A minibinder against a pyridoxamine 5'-phosphate oxidase N-terminal domain-containing protein

The binder covers a patch of beta strands bordered by loops and short stretches of helix, where tryptophans and aliphatic side chains lie among histidines, hydroxyl groups and a few charges. This surface belongs to the target, a pyridoxamine 5'-phosphate oxidase N-terminal domain-containing protein.

Target sequence: MTSTPSRDAATRKKDVLAALERQGHYWLATAEIGGRPHMIAVSGWWDGGDIVITTLGTSKTARNMAMNPAVMLAGGDPSDAILIQAQVIDSAAVDDSADLAQGYKKAVGWDPREMDGWMFFRLRPTRIQAFRGYDEIEDRDVMVRSRWVV

Starting binder, 93 residues: MTLEEQLAEQERALRETSAGKKPLSEISFEAMVELVRELAAALPDSPAVQRVRDALRMLEAGYGPEDDDAEDLLSQMVQGVSEVRAAIDRRRQ

Co-folded model of the target and the binder:
């Protein structure tokens, strides 16, 4: 196995921020109150501090988030992982959220207000881990308790 | 029917189904499969096209209207198709 040079913390944070600006798509894990997990792919908009997603308000994902605000998102792939623990800090019908809809449309190219029954969820990261292989596991935390490590 | 017209037709059908105006059973899987095939030819490395393909495969695997996943898969289809349309529109600028 070829050793890949580890990134320093500032570089790793820079790469995470760049990936969040480009990612646009996440695996999103939610859970029932009883703990049963559910996972789907979603489009998401990084607004500089939070990830804004939209989904159909009657979906299992939306129902889980309404009852249990703890979520996790995965971007990248296992060899260049970005793992995000987050809390749902706000939700709203898309029709009630013109500023969010405009920002979302600019980021992803379509306006969810064109659909009935869709909800926005604002996801505040609390912990972010980023690593490219085993050499980066020890220093994988780039955000803890909603604060960037560097 | 042009690719753009096929896309618009399927996007409309998905929107109406997600709004509860039509049952999931009215989605034509055959028409969706044909759309995905043509989108993959036009946009061969598009992550949005791949997500639509994957969601369609799961729906074809027999998720019924009472399946907890059906509405999430529908949502993924809508988001994916909308992103593909936006990508096509950007390339025509």
């Amino acid at each position: 196995m070829t050793s890949t040079p580890s990134r320093d913390a500032a570089t790793r944070k820079k790469d995470v921020l760049a990936a969040l600006e480009r990612q646009g798509h996440y695996w999103l894990a939610t859970a029932e109150i009883g703990g049963r997990p559910h996972m789907i792919a979603v489009s998401g908009w990084w607004d500089g501090g939070d990830i804004v997603i939209t989904t159909l308000g009657t979906s299992k994902t939306a129902r889980n988030m309404a009852m249990n605000p703890a979520v996790m998102l995965a971007g990248g792939d296992p060899s260049d992982a970005i793992l995000i623990q987050a809390q749902v800090i706000d939700s709203a019908a898309v029709d009630d959220s013109a500023d969010l809809a405009q920002g979302y449309k600019k980021a992803v190219g379509w306006d969810p207000r064109e659909m009935d029954g869709w909800m926005f969820f604002r996801l505040r990261p609390t912990r972010i881990q980023a690593f490219r292989g085993y050499d980066e596991i020890e220093d994988r935390d780039v955000m803890v308790r909603s604060r960037w490590v560097v | 029917m042009t690719l753009e017209e096929q896309l618009a037709e399927q996007e409309r059908a998905l929107r109406e189904t997600s709004a509860g105006k039509k049952p999931l059973s009215e989605i034509s899987f055959e028409a969706m499969v044909e759309l995905v095939r043509e989108l993959a030819a036009a946009l061969p490395d598009s992550p949005a096209v791949q997500r639509v393909r994957d969601a369609l495969r799961m729906l074809e695997a027999g998720y019924g209207p009472e399946d907890d996943d059906a509405e999430d898969l529908l949502s993924q289809m809508v988001q994916g198709v909308s992103e593909v349309r936006a990508a096509i529109d950007r390339r025509r600028q």

The binder lays its fourth helix across the patch, with further contacts from helices 1 and 3 and the loop before helix 4. All the complexes described here are computer models, and the binding outcomes are predictions drawn from them, not measurements.

1. If the starting binder is given D72H, it is predicted to bind far less strongly. Binder D72, in helix 4, hydrogen-bonds to target H38 and T61 and to the backbone of K60 and T61, while resting against H38 and I40. The histidine variant has no reliable placement on the target. A small carboxylate suits the backbone amides at the start of a helix, and a bulkier, mostly neutral ring probably cannot take its place.

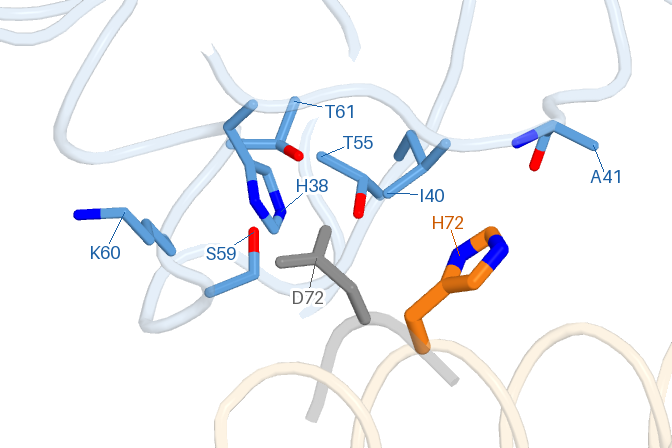
D72H among target H38, I40, K60 and T61, with the old side chain in gray, the new one in orange and target residues in blue. These views use one predicted model apiece and draw its polar contacts as dashes; the text counts only contacts that most of the models share.

2. Applied to the starting binder, D68E is predicted to be roughly neutral for binding. Binder D68, in the loop before helix 4, forms a salt bridge with target R63, whereas the longer glutamate pairs with target R36. Exchanging one arginine partner for another appears to be an even trade, and D68 stays.

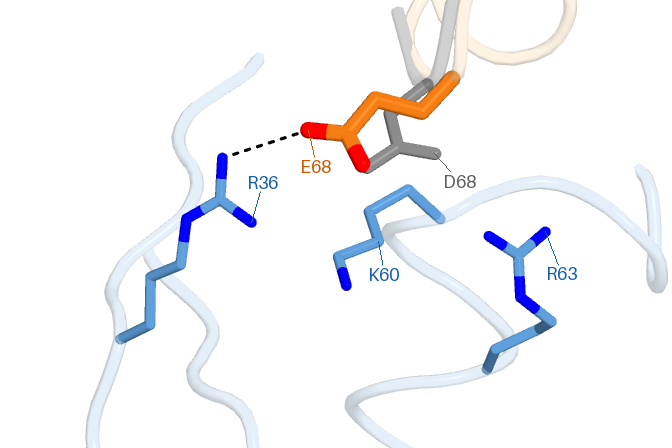
D68E with target R36, K60 and R63.

3. Relative to the starting binder, Q76K is expected to bind far worse. Binder Q76, in helix 4, lies against target A41, and with lysine there the model finds no convincing complex. A likely cause is the cost of bringing a charge onto the nonpolar side chains of this target strand.

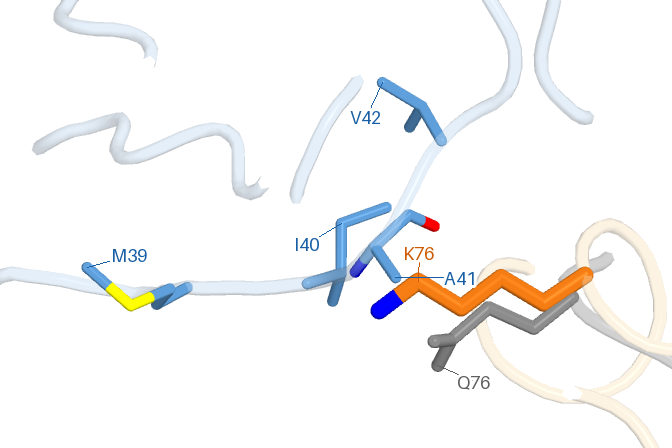
Q76K, overlaid on the earlier design's pose, beside target M39, I40, A41 and V42.

4. For binding to the target, R15H/D72S/Q79F is computed to be highly detrimental. Binder R15, in helix 1, forms a salt bridge with target E114 and touches M115. Binder Q79, in helix 4, hydrogen-bonds to the backbone of target S43 and T54 and sits against W110 and W118. The variant has no dependable bound arrangement. Phenylalanine cannot make those hydrogen bonds, and the charges of binder R15 and D72 are largely lost too, so any of the substitutions could be responsible.

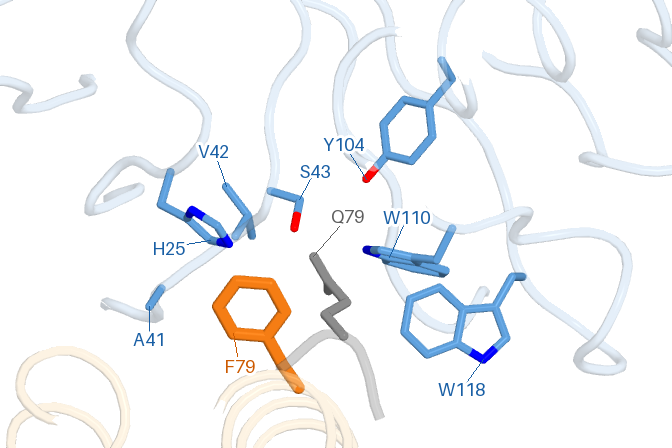
Q79F with target S43, Y104, W110 and W118.

5. E71S/Q79R/A86L is modeled as a much weaker binder than the starting design. All three positions are in helix 4, where binder E71 hydrogen-bonds to target T58 and binder A86 lies against target G109. The new contacts cannot be assigned with confidence. Serine may be too short, and arginine and leucine too large for their sites, but this variant does not separate the effects.

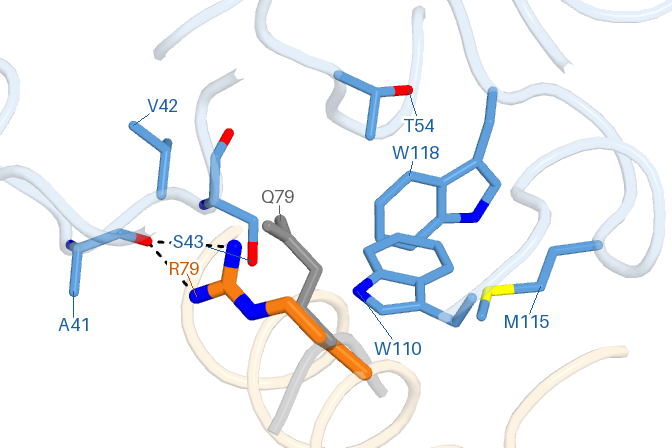
Q79R with target S43, T54, W110 and W118.

6. Carrying D72N/Q76D/E83L, the binder is expected to bind far worse than the starting design. Binder E83, in helix 4, hydrogen-bonds to target H25 and S43, which a leucine side chain cannot do. The other substitutions neutralize binder position 72 and put a charge beside target A41. No trustworthy complex emerges, and each change is a plausible contributor.

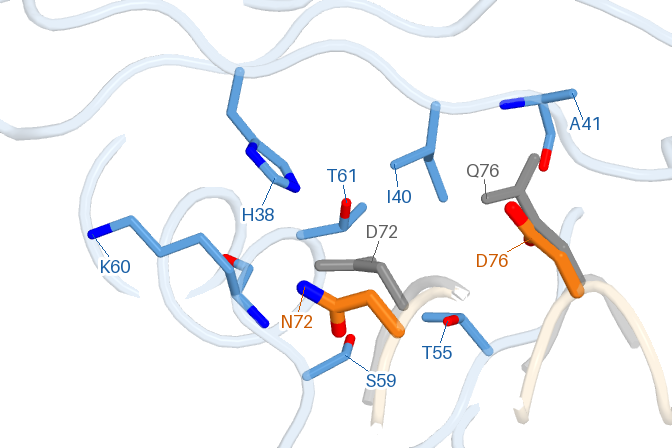
D72N and Q76D, overlaid on the earlier design's pose, near target H38, I40, A41, K60 and T61.

7. If the starting binder takes R51S/S75F/Q79Y, it is modeled to bind much less strongly. Binder R51, in helix 3, touches and hydrogen-bonds to target H25. Binder S75, in helix 4, hydrogen-bonds to target T55 and tucks against W118. The variant does not settle on the target, perhaps because the aromatic rings crowd the face of helix 4, although shortening residue 51 may also matter.

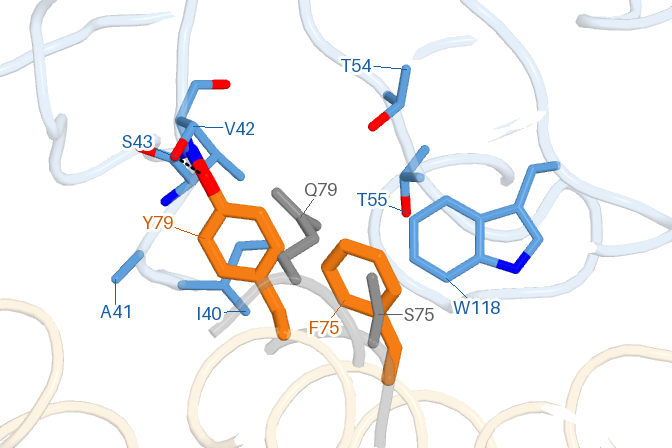
Q79Y and S75F with target V42, S43, T54, T55 and W118.

8. Applied alone to the starting binder, E71S is predicted to be very damaging to binding. Binder E71 lies along target L56, T58 and S59 and hydrogen-bonds to T58. Serine probably cannot reach this loop, and the binder's position becomes uncertain. This substitution could therefore account for variant 5, which leaves the effects of Q79R and A86L unknown.

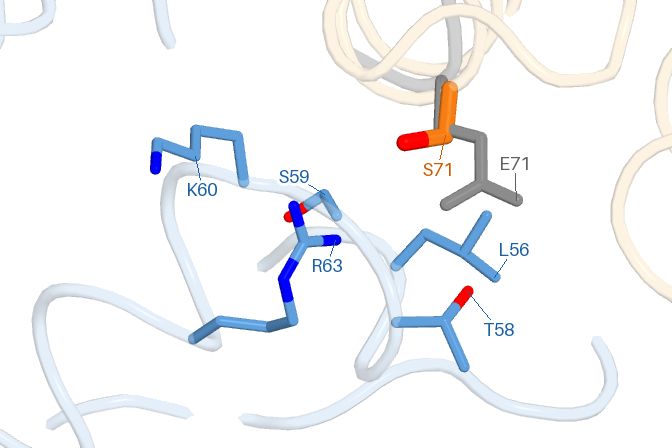
E71S beside target L56, T58 and S59.

9. Relative to the starting binder, Q76M is predicted to bind better. Where the glutamine touches target A41, the methionine rests on target I40. Elsewhere, binder R15 loses its packing against target E114. A flexible, nonpolar side chain seems to suit this strand, which also fits the result with lysine. Q76M is carried forward as the best design so far.

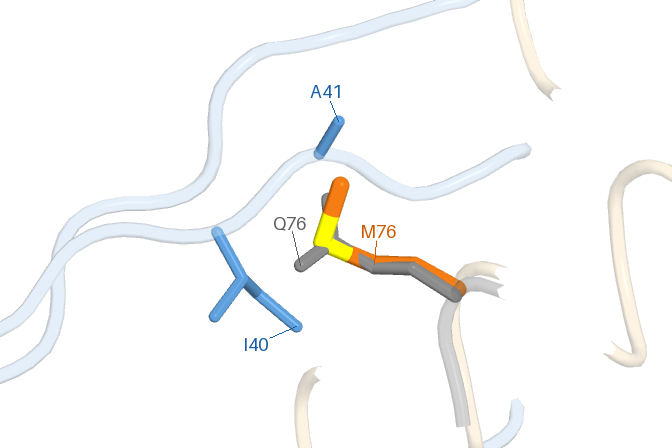
Q76M with target I40 and A41.

10. Added to the Q76M design, M58R is computed to be detrimental to binding. Neither methionine nor arginine at this position in binder helix 3 keeps a consistent contact with the target, so the contacts do not explain the decline. The variant is set aside.

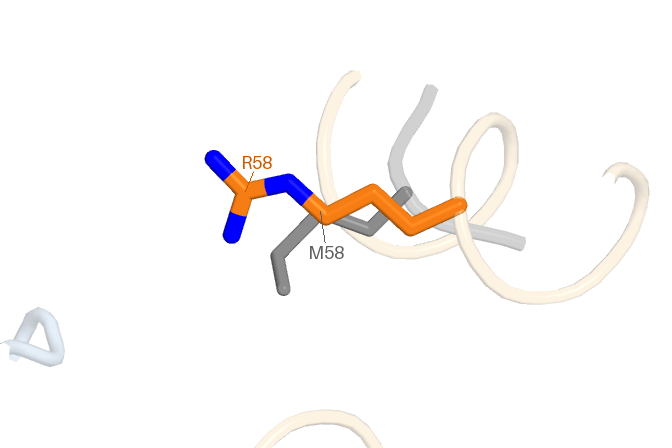
M58R, with the old binder overlaid on the new pose and no target residue near enough to draw.

11. The S75F variant is predicted to be a far weaker binder than the best design so far. Binder S75 sits against target W118, and phenylalanine leaves the complex poorly defined. The inference is that helix 4 runs too close to the target here to admit a large ring, which may also help explain variant 7.

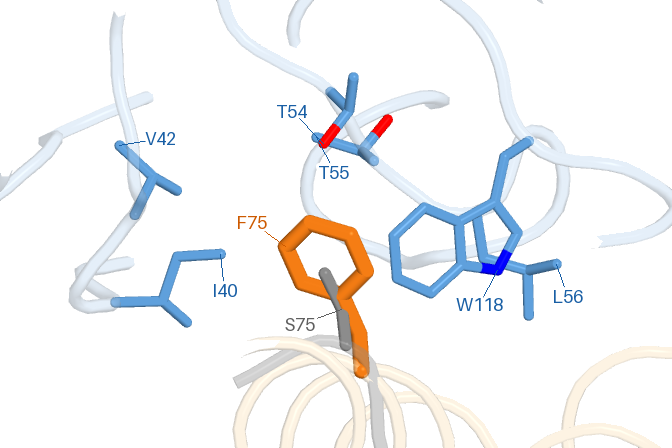
S75F among target I40, T54, T55, L56 and W118.

12. With D69F/Q79F/V84L, the binder is expected to bind far worse than the best design so far. Binder D69, in the loop, touches target H38, while binder V84, in helix 4, has no lasting target contact. The variant cannot be placed reliably. Loss of the bonds from binder Q79 to the backbone of target S43 and T54 is a reasonable suspect, though Q79F is not tested alone.

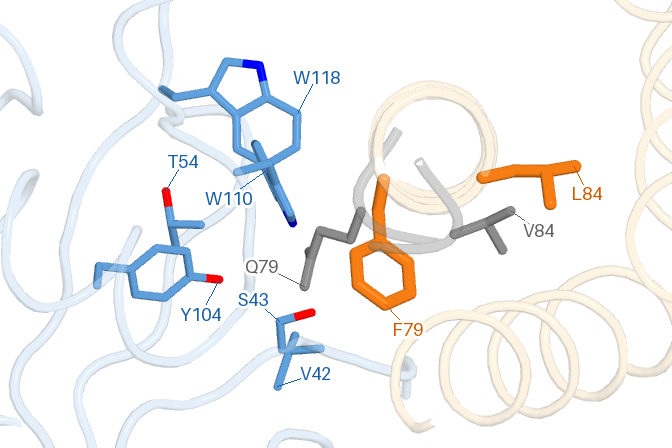
Q79F and V84L with target S43, T54, W110 and W118.

13. If the best design so far is given R51M, it is predicted to bind far more strongly. Binder R51 touches target H25 and, in this design, hydrogen-bonds to target S43. Methionine gives up that bond but keeps target H25 and adds A41 and V42, while binder E71 gains a hydrogen bond to the backbone of target S59. Covering this nonpolar strand without burying a charge is probably worth more than the lost bond. R51M/Q76M becomes the best design so far.

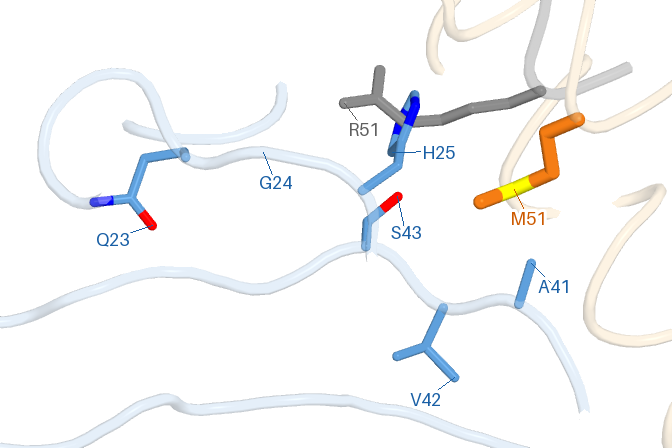
R51M with target H25, A41, V42 and S43.

14. Applied to that design, A40R/M58R/Y63E is predicted to be beneficial for binding. Binder M58 only grazes target W27 and M39, whereas arginine hydrogen-bonds to the backbone of M39. Binder positions 40, in helix 2, and 63, in a loop, make no regular target contact before or after. Packing is lost between binder D54 and target W27, and between binder V78 and target W110. The new bond may help, but M58R alone is predicted to be unfavorable in variant 10, so any benefit from it may depend on R51M, A40R or Y63E. A40R/M58R/Y63E is carried forward.

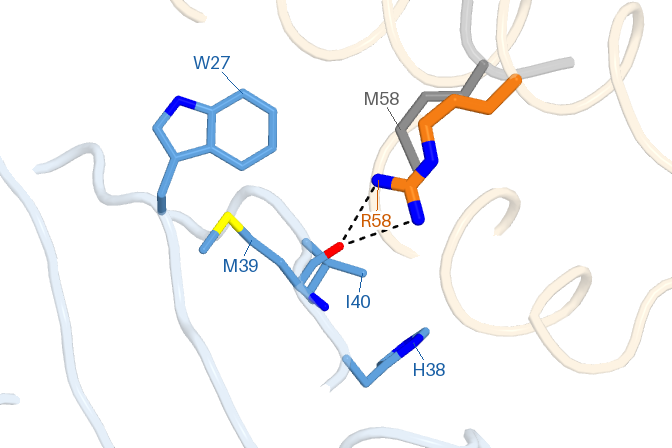
M58R with target W27, H38, M39 and I40.

15. Relative to the best design so far, D69G/S75W/E83W is expected to bind far worse. The substitutions replace the binder side chains that meet target H38 (from D69), T55 and W118 (from S75), and H25, S43 and V108 (from E83). No clear binding mode remains. Crowding by tryptophan at binder position 75 would agree with variant 11, but the other changes may add to the loss.

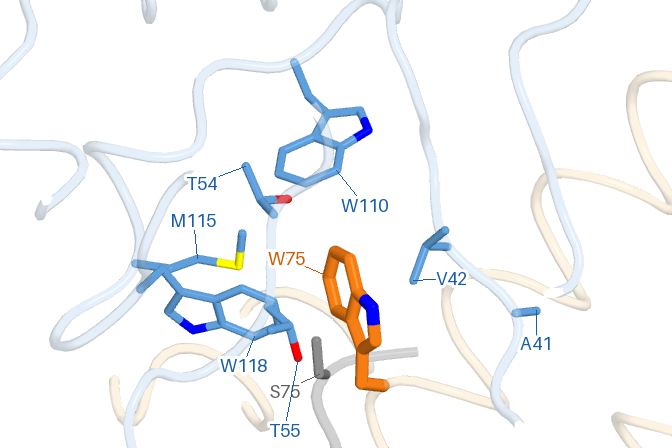
S75W among target T54, T55, W110, M115 and W118.

16. For binding to the target, R58K/L74K/R85D is computed to be strongly detrimental compared with the best design so far. Binder R58 bonds to the backbone of target M39. In helix 4, binder L74 rests on target L56 and binder R85 forms a salt bridge with target E114. The variant yields no credible complex. It would put a charge against a leucine and an acid near a glutamate, and lysine may not keep the backbone bond, but the separate costs are unknown. None of these substitutions is kept.

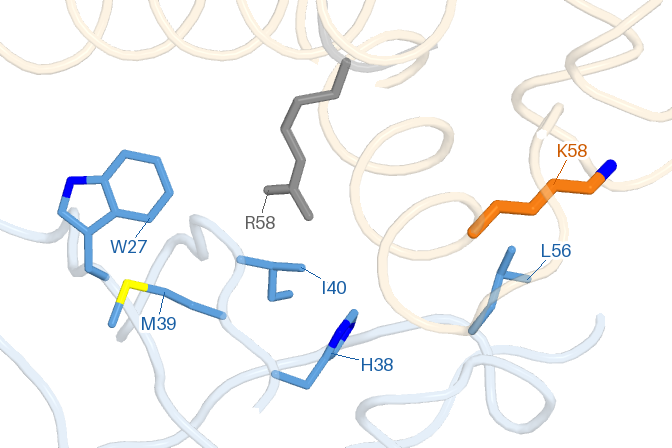
R58K, overlaid on the earlier design's pose, near target W27, H38 and M39.

The best design overall is variant 14, which carries A40R/R51M/M58R/Y63E/Q76M. It is predicted to bind far better than the starting binder, and its interface is modeled with confidence.

Final sequence: MTLEEQLAEQERALRETSAGKKPLSEISFEAMVELVRELRAALPDSPAVQMVRDALRRLEAGEGPEDDDAEDLLSMMVQGVSEVRAAIDRRRQ

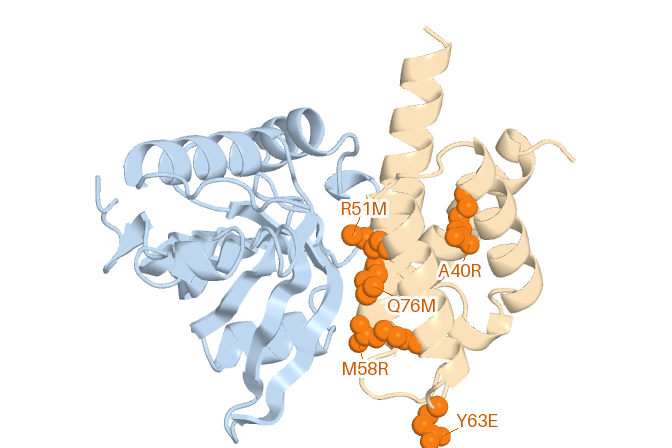
The whole final complex, with the target in pale blue, the binder in pale orange and the side chains that differ from the start as orange spheres.

The predictions favor a binder whose fourth helix carries the interface, beginning with two acids. Binder E71 reaches target T58 and S59, and binder D72 engages target H38, T61 and the backbone at K60 and T61. Binder position 75 is best left small, as a serine beside target T55 and W118. Methionines at binder positions 51 and 76 are favored over the original polar residues for covering target I40, A41 and V42. Each of these preferences has support from a single substitution.

The case for keeping binder Q79 and E83 as hydrogen-bonding partners near target S43, L74 against target L56, and R15 and R85 paired with target E114 is less direct, because they change only in combinations. Arginine at binder position 58 is favored only in the company of the other final substitutions, and position 68 accepts either acid. The predictions argue against shortening binder E71, exchanging D72 for histidine, placing an aromatic ring at 75, or bringing a positive charge to the target's nonpolar strand from 51 or 76.